# Fitting a minibinder to the chemotaxis protein CheX

The site on CheX, from an uncultured Butyricicoccus species, poses a mixed chemical problem. Its helices display many acidic side chains beside nonpolar ones, so a binder must cover greasy surface without leaving nearby charges stranded away from water.

Target sequence: MNSLTHEQMQSILNNVMIGTTSQMANIDLKNQEFSLSDDLCTVNMMFAGNCEVTISLYADKSFLVRLTQEVLQEQEVTAEDVEDTAKEYLNVICGHLTRELFPLVNRPTKLSFPSFQNGRHTLDKETQYSCELYYINKDKDGVLLVLELSMHPNE

Starting binder, 63 residues: MRDVRRVFENGRVRFEYSDLGSPEEEELLRRFLRSVAGIDDPIEIAHPHLRFLRELRRLRRAA

Modelled complex:
């Protein structure tokens, strides 16, 4: 790990999150703390190199429904549409992040497929670093982006 | 048609599709792959990809 401060990490994550959401779905996110609803979903992905990076989204289901409607340009969307869109959303976020985070991981060996779960699913792993950013859309639906770094558990 | 993999330089995004069960589903995949051929931007791929997944489910329900 070399030369990234916490503030630099927050800036990278924030730029990717706001930019991706605006470009993919025409949704303007605002940094704002919120309480996650009971009806939330979890999406996560990871990639590994010199360290293991896990990227997680915790989102109100209503946020993901709106995201899906905007991406597909349709009012009626199914639960399967929402799951697919949530996974693809994180896939796009991580696609941009791997480029920005390359100096930290040096050469990611593999980007995992996104995993979607209803409800809050936290990884029970020790991490050396975490960064959390809270966002709301115009309707006050929330999404939380979390980056976690883990050095040296051996495979 | 079994596994389809798509790898992007500097921001690798992978697609794997292994459960295509009909000629119609295979043709739908081929159309999707043609529509994103040569595109490296994950955002530009996302919309065609999501539409492909939706149409795939529609075909499966109709079968």
């Amino acid at each position: 790990m070399n030369s990234l401060t916490h503030e630099q990490m927050q800036s990278i994550l924030n730029n990717v999150m706001i930019g991706t959401t605006s470009q993919m779905a025409n949704i303007d996110l605002k940094n704002q703390e919120f309480s996650l609803s009971d009806d939330l979903c979890t999406v996560n992905m990871m990639f590994a190199g010199n360290c293991e990076v896990t990227i997680s989204l915790y989102a109100d289901k209503s946020f993901l429904v709106r995201l899906t409607q905007e991406v597909l340009q349709e009012q009626e969307v199914t639960a399967e549409d929402v799951e697919d869109t949530a996974k693809e959303y994180l896939n796009v976020i991580c696609g941009h992040l791997t480029r920005e985070l390359f100096p930290l991981v040096n050469r990611p060996t593999k980007l995992s497929f996104p995993s979607f779960q209803n409800g809050r699913h936290t990884l029970d792993k020790e991490t050396q670093y975490s960064c959390e950013l809270y966002y709301i859309n115009k309707d006050k639906d929330g999404v939380l982006l979390v980056l976690e770094l883990s050095m040296h558990p051996n495979e | 048609m079994r596994d389809v993999r798509r790898v992007f330089e500097n921001g690798r995004v992978r697609f794997e599709y292994s459960d295509l069960g009909s000629p119609e589903e295979e043709e739908l995949l081929r159309r999707f792959l043609r529509s994103v051929a040569g595109i490296d931007d994950p955002i530009e791929i996302a919309h065609p990809h999501l539409r492909f997944l939706r149409e795939l489910r529609r075909l499966r329900r109709a079968a």

All structures and binding effects here come from computation, not experiment. Each trial mutates the parent sequence, the best design so far, and is compared with it.

## Trial 1: A46V and L53R

Both positions lie in the binder's second helix, where A46 touches target E88 and L53 touches target D84. Predicted affinity is far lower. No reliable complex emerges, and neither mutation can be blamed individually.

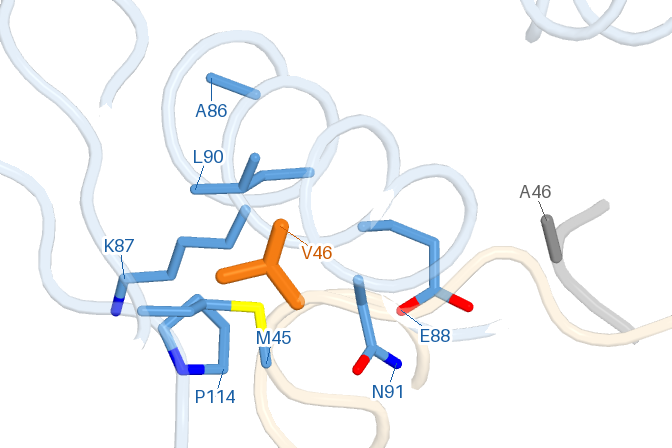
A46V laid onto the parent's pose near target K87, E88 and N91, with the old side chain gray, the new one orange and target residues blue. Each close-up shows one of several predicted models, with close polar atoms joined by dashes; the discussion ignores those that don't recur across predictions.

## Trial 2: R6M and S18V

Neither R6, in the binder's first strand, nor S18, in a loop, makes a lasting target contact. The pair comes out ahead in the prediction and is carried forward.

The binder shifts: M6 meets target E88 and forms a backbone hydrogen bond to N91, while binder F8 settles against target N91, V92 and G95. Binder E16 leaves target F113, and V18 stays off the interface. Closer strand packing may explain the gain, though neither mutation is tested alone.

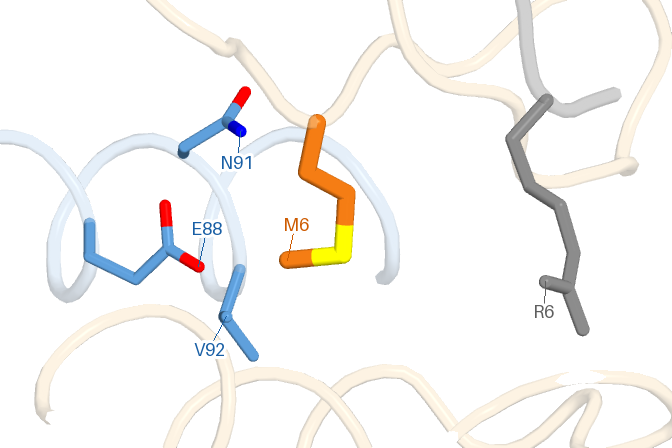
R6M beside target E88, N91 and V92, with the old binder laid onto the new pose.

## Trial 3: F8W and A46N

Binder F8 lies against target N91, V92, G95 and L111, and binder A46 against target E88. The variant is much less likely to bind, by the model, and finds no dependable placement. Both side chains grow, so crowding at either is possible.

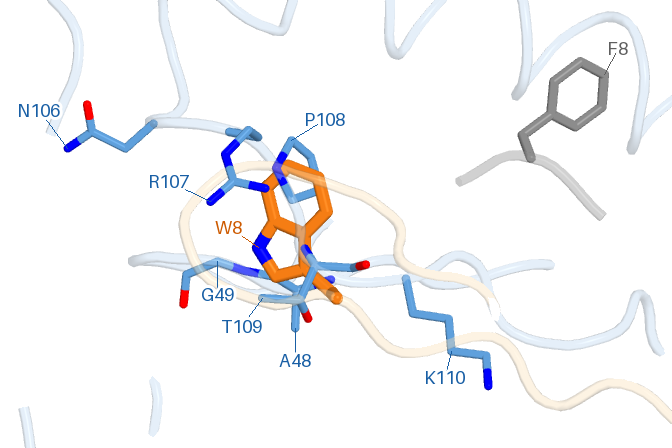
F8W laid onto the parent's pose near target P108, T109 and K110.

## Trial 4: I43V

I43, in the second helix, contacts target Q23 and M24. Shortening it is predicted to be neutral. Valine reaches the same residues, suggesting that the extra carbon adds little. The parent keeps isoleucine.

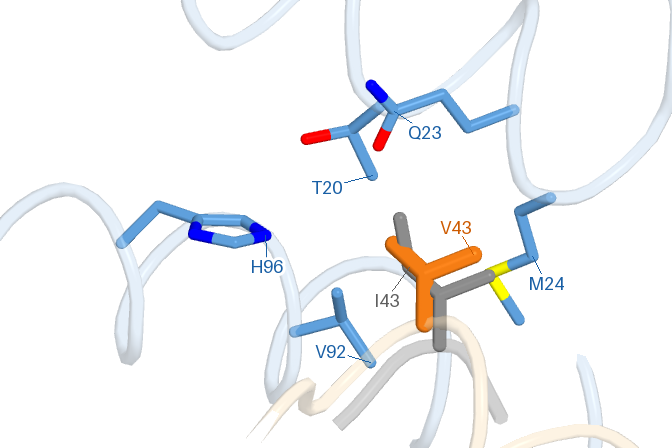
I43V with target T20, Q23 and M24.

## Trial 5: R5A and A46V

R5, in the first strand, rests on target F113, and binder A46 on target E88. This pair falls far behind in the prediction, with no trustworthy complex. Valine's branching suits helices poorly, and its recurrence makes it a suspect, but it has come with another mutation each time.

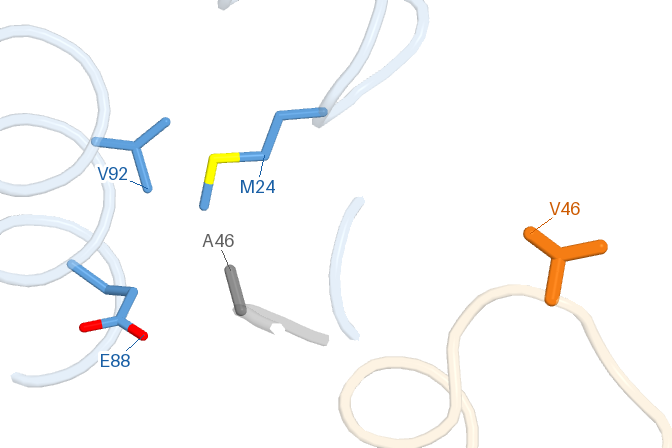
A46V laid onto the parent's pose near target M24, E88 and V92.

## Trial 6: E9K

E9 sits in the first strand without a consistent target partner. Reversing its charge is predicted to be strongly deleterious, leaving the binding mode uncertain. The contacts do not explain why.

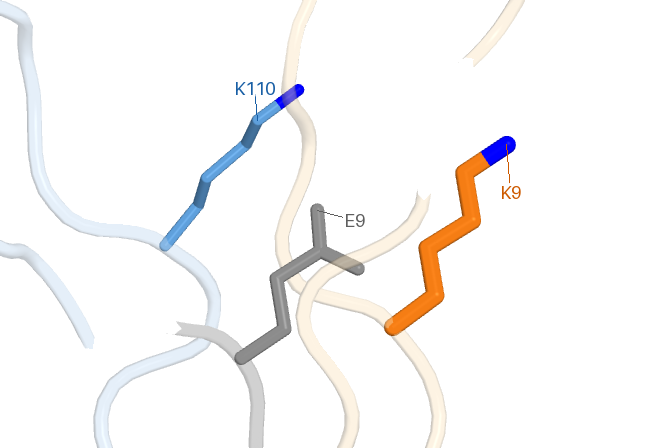
E9K laid onto the parent's pose near target K110.

## Trial 7: R54N

R54, in the second helix, touches target L72 and forms salt bridges with E74 and D81. With asparagine, predicted affinity is lower. N54 hydrogen-bonds to target D81, but a short, neutral amide probably cannot replace arginine's reach and charge between these acids.

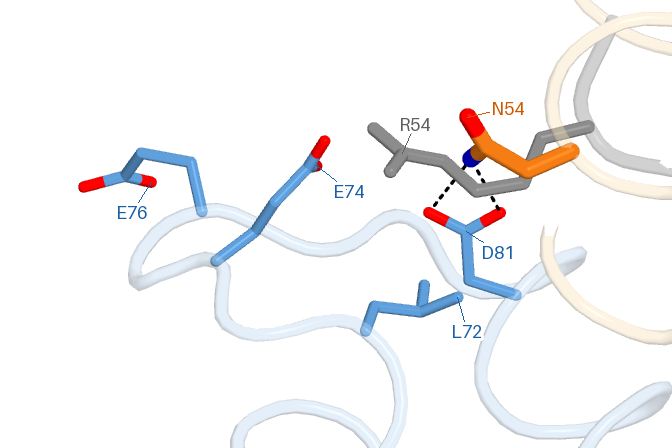
R54N among target L72, E74, E76 and D81.

## Trial 8: R5M and L50E

Binder R5 contacts target F113, while L50, in the second helix, covers target D84, T85 and E88. The variant is predicted to bind far more weakly and has no credible docking arrangement. A glutamate among acids would plausibly be repelled, although this pairing does not isolate it.

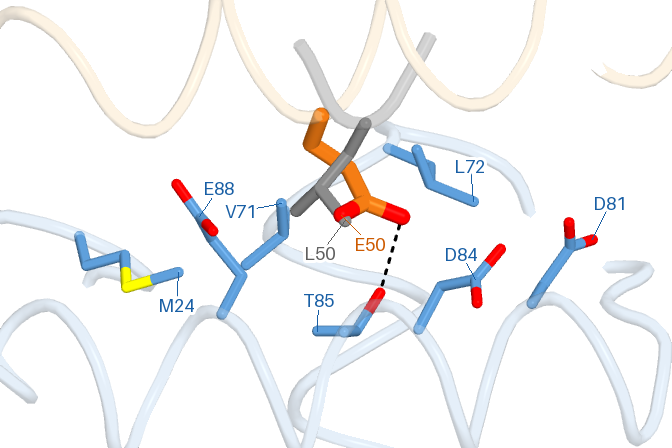
L50E with target D81, D84, T85 and E88.

## Trial 9: P42F and L50H

P42, in the second helix, touches target V92 and H96; binder L50 lies over target D84, T85 and E88. Binding is much less likely, by the model, which cannot place the binder with confidence. Either the bulky phenylalanine or the polar histidine could disrupt the fit.

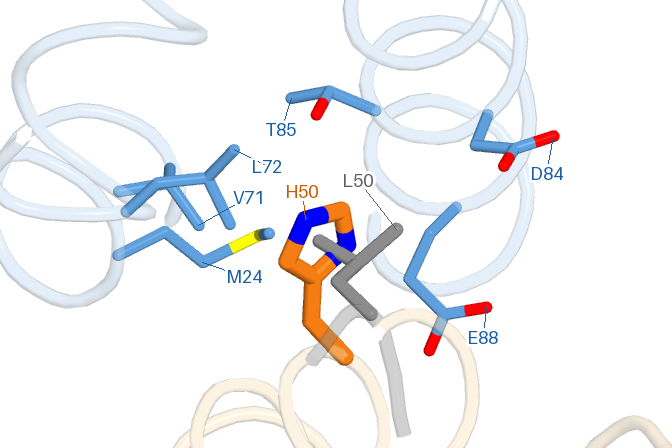
L50H with target D84, T85 and E88.

## Trial 10: F8P

The ring of binder F8 meets target N91, V92, G95 and L111. Proline leaves predicted affinity about unchanged, and the parent stands.

P8 retains target N91 and G95. Meanwhile, binder R5 gains a hydrogen bond to the backbone of target S112, and binder I43 reaches target V92. These additions may offset the smaller side chain.

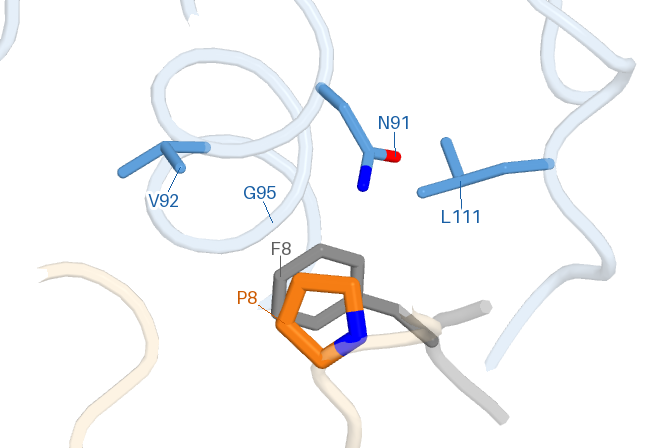
F8P beside target N91, V92, G95 and L111.

## Trial 11: H49Y and R54L

H49, in the second helix, touches and hydrogen-bonds to target E88, while binder R54 bridges target E74 and D81. The pair comes out far behind in the prediction.

Y49 preserves the E88 interactions, but L54 only leans on target L72 and D84. Binder M6, P42 and I43 lose contacts as L50 and L53 gain others. The missing salt bridges are the likelier cause, given R54N.

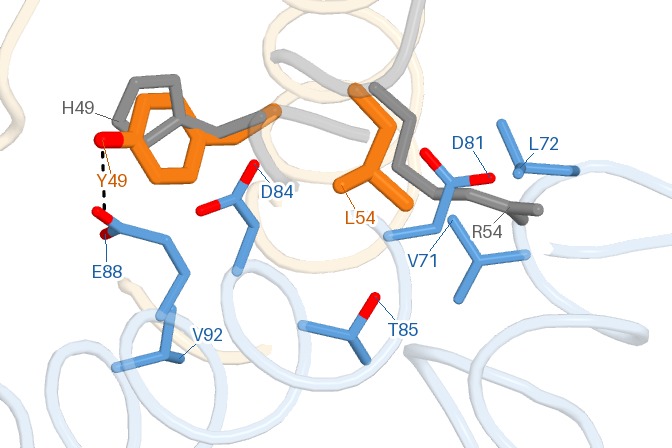
R54L and H49Y near target L72, D81, D84 and E88, with the old binder laid onto the new pose.

## Trial 12: P48R and L59I

P48 and L59 both sit in the second helix, and neither holds a target contact. Predicted affinity is much higher, and this variant becomes the parent sequence.

The new residues do not engage the target either, and binder P42, H47 and R54 even shed some packing, so contacts do not explain the gain. Replacing proline, which lacks the backbone NH for helical hydrogen bonding, may steady the binding helix. Added positive charge or I59 could also contribute.

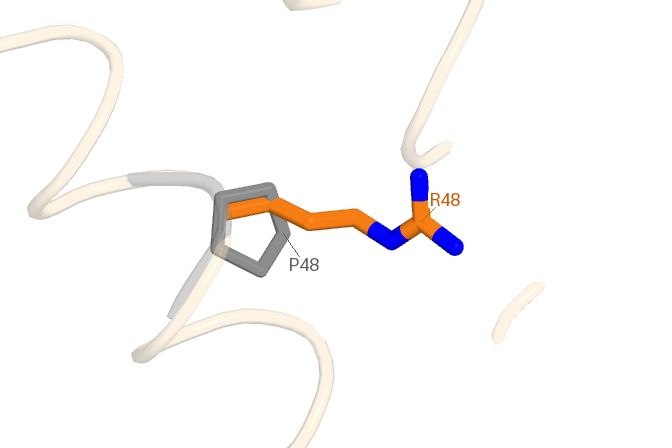
P48R, with no target residue close enough to be drawn.

## Trial 13: R2M and R54D

R2, in a binder loop, has no persistent target contact. Binder R54 touches target E74, forms a salt bridge with D81 and hydrogen-bonds to the E76 backbone. The model predicts far weaker binding.

M2 stays clear of the target, while D54 puts negative charge near target E74 and D81. Repulsion there is the likely cause, consistent with the other replacements of this arginine.

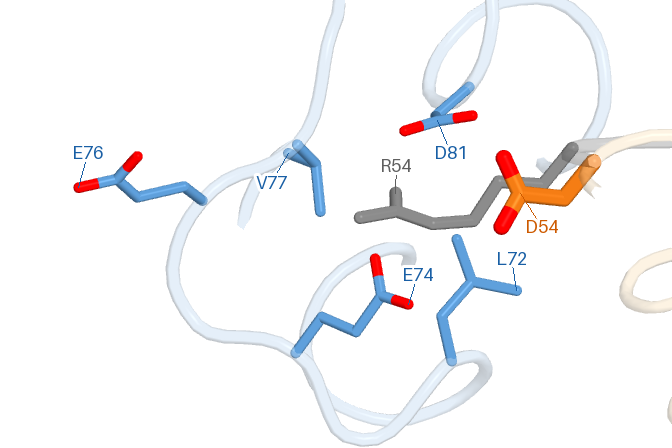
R54D among target E74, E76 and D81.

## Trial 14: H49Q

Binder H49 rests against target E88 and hydrogen-bonds to it. Glutamine is predicted to be deleterious. Q49 only grazes E88, and binder M6 and A46 lose their contacts with it too. A flexible amide may cover this glutamate less well than a ring does.

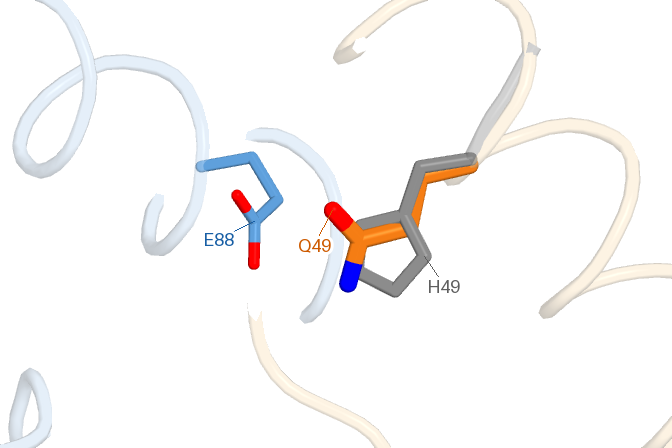
H49Q beside target E88.

## Trial 15: A46M

Binder A46 touches only target E88. With methionine, the design is predicted to bind much more weakly.

M46 reaches target M24, V71, E88 and V92, yet binder H49 loses its packing against E88, and binder I43 leaves target H96. Extra bulk may unsettle the helix's fit, which would also agree with the valine and asparagine variants. More contact is not necessarily better contact.

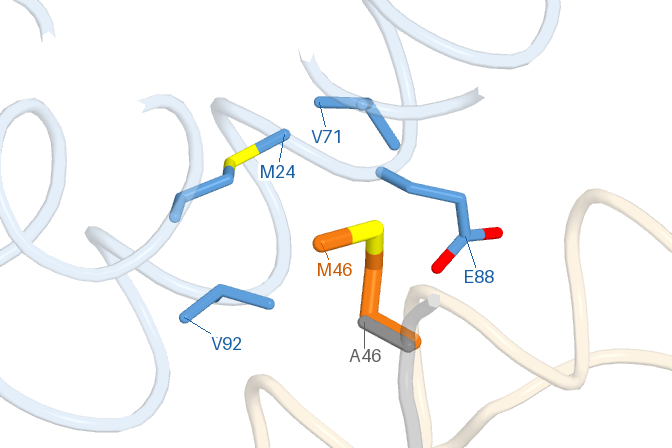
A46M among target M24, V71, E88 and V92.

## Trial 16: R5M

Binder R5 lies against target F113. This mutation finishes about level in the prediction and is not kept. M5 maintains the contact, so a long side chain seems sufficient without the charge. That points toward L50E as the problem in trial 8, though the parent has since changed.

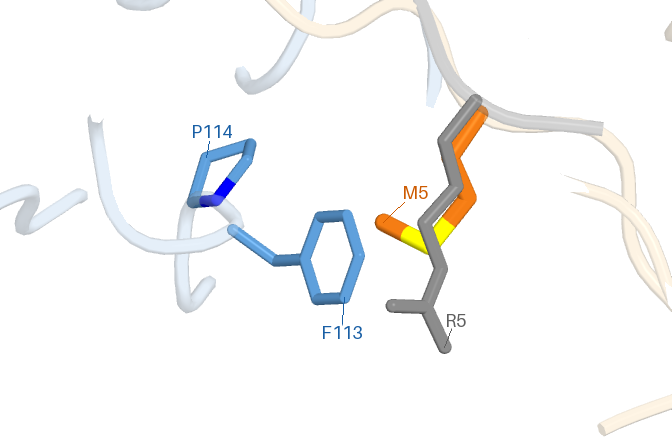
R5M beside target F113 and P114.

## Trial 17: H49Y

Binder H49 makes both a hydrogen bond and a packing contact with target E88. Tyrosine is predicted to be beneficial and is retained.

Y49 keeps the packing without the hydrogen bond, suggesting that the ring matters more. Binder R2 also gains salt bridges to target D84 and E88, despite approaching the positive K87, while binder A46 loses touch with E88. The result further implicates R54L in trial 11, albeit on a different parent.

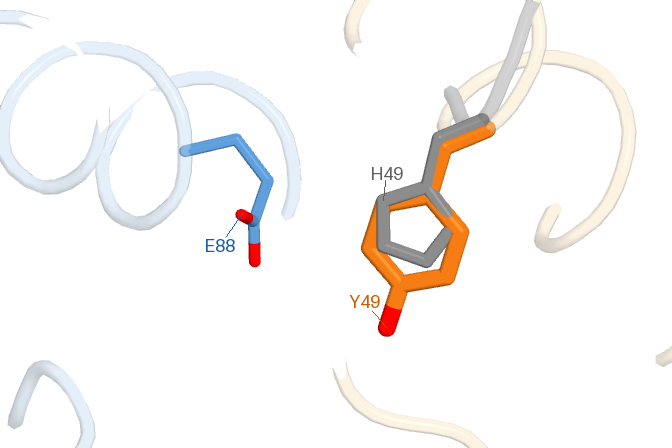
H49Y beside target E88.

## The resulting design

The best design carries R6M, S18V, P48R, H49Y and L59I. Its predicted affinity is far higher than that of the starting binder, and its interface is modelled with confidence.

Final sequence: MRDVRMVFENGRVRFEYVDLGSPEEEELLRRFLRSVAGIDDPIEIAHRYLRFLRELRRIRRAA

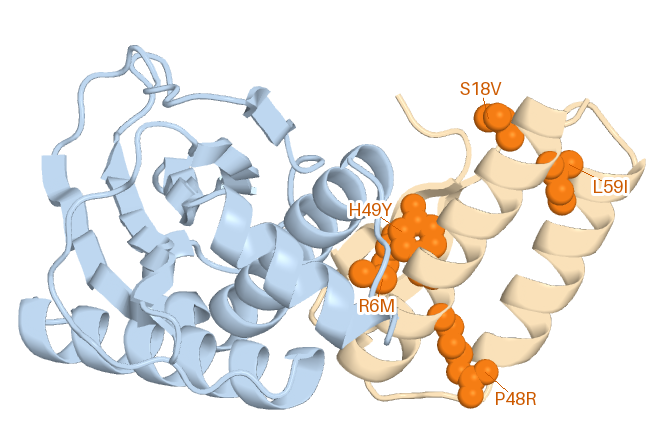
The final complex, with the target pale blue, the binder pale orange and side chains that differ from the start as orange spheres.

## What this target wants from a binder

The predictions favor a helix presenting positive charge to the target's acids. Binder R54 pairs with target E74 and D81, and has the strongest support from the trials. Binder R57 and R61 extend the pattern to target E80, D81 and D84, though neither is mutated here.

Alongside these charges, the modelled interface uses a ring at binder position 49 against target E88, and leucines at 50 and 53 over the surface around target D84. Binder H47 hydrogen-bonds to the backbone of target M24, beside isoleucine or valine at binder position 43. On the first strand, M6 makes a backbone hydrogen bond to target N91, position 5 accepts arginine or methionine against target F113, and position 8 accepts phenylalanine or proline near target G95.

The predictions disfavor enlarging binder A46, removing the charge of R54, or placing glutamine at 49 or lysine at 9. Paired mutations also caution against polar residues at 50 and acids facing the target's acids. Positions outside the interface deserve attention too: the largest predicted gain comes from a pair that removes a helical proline and adds no target contact.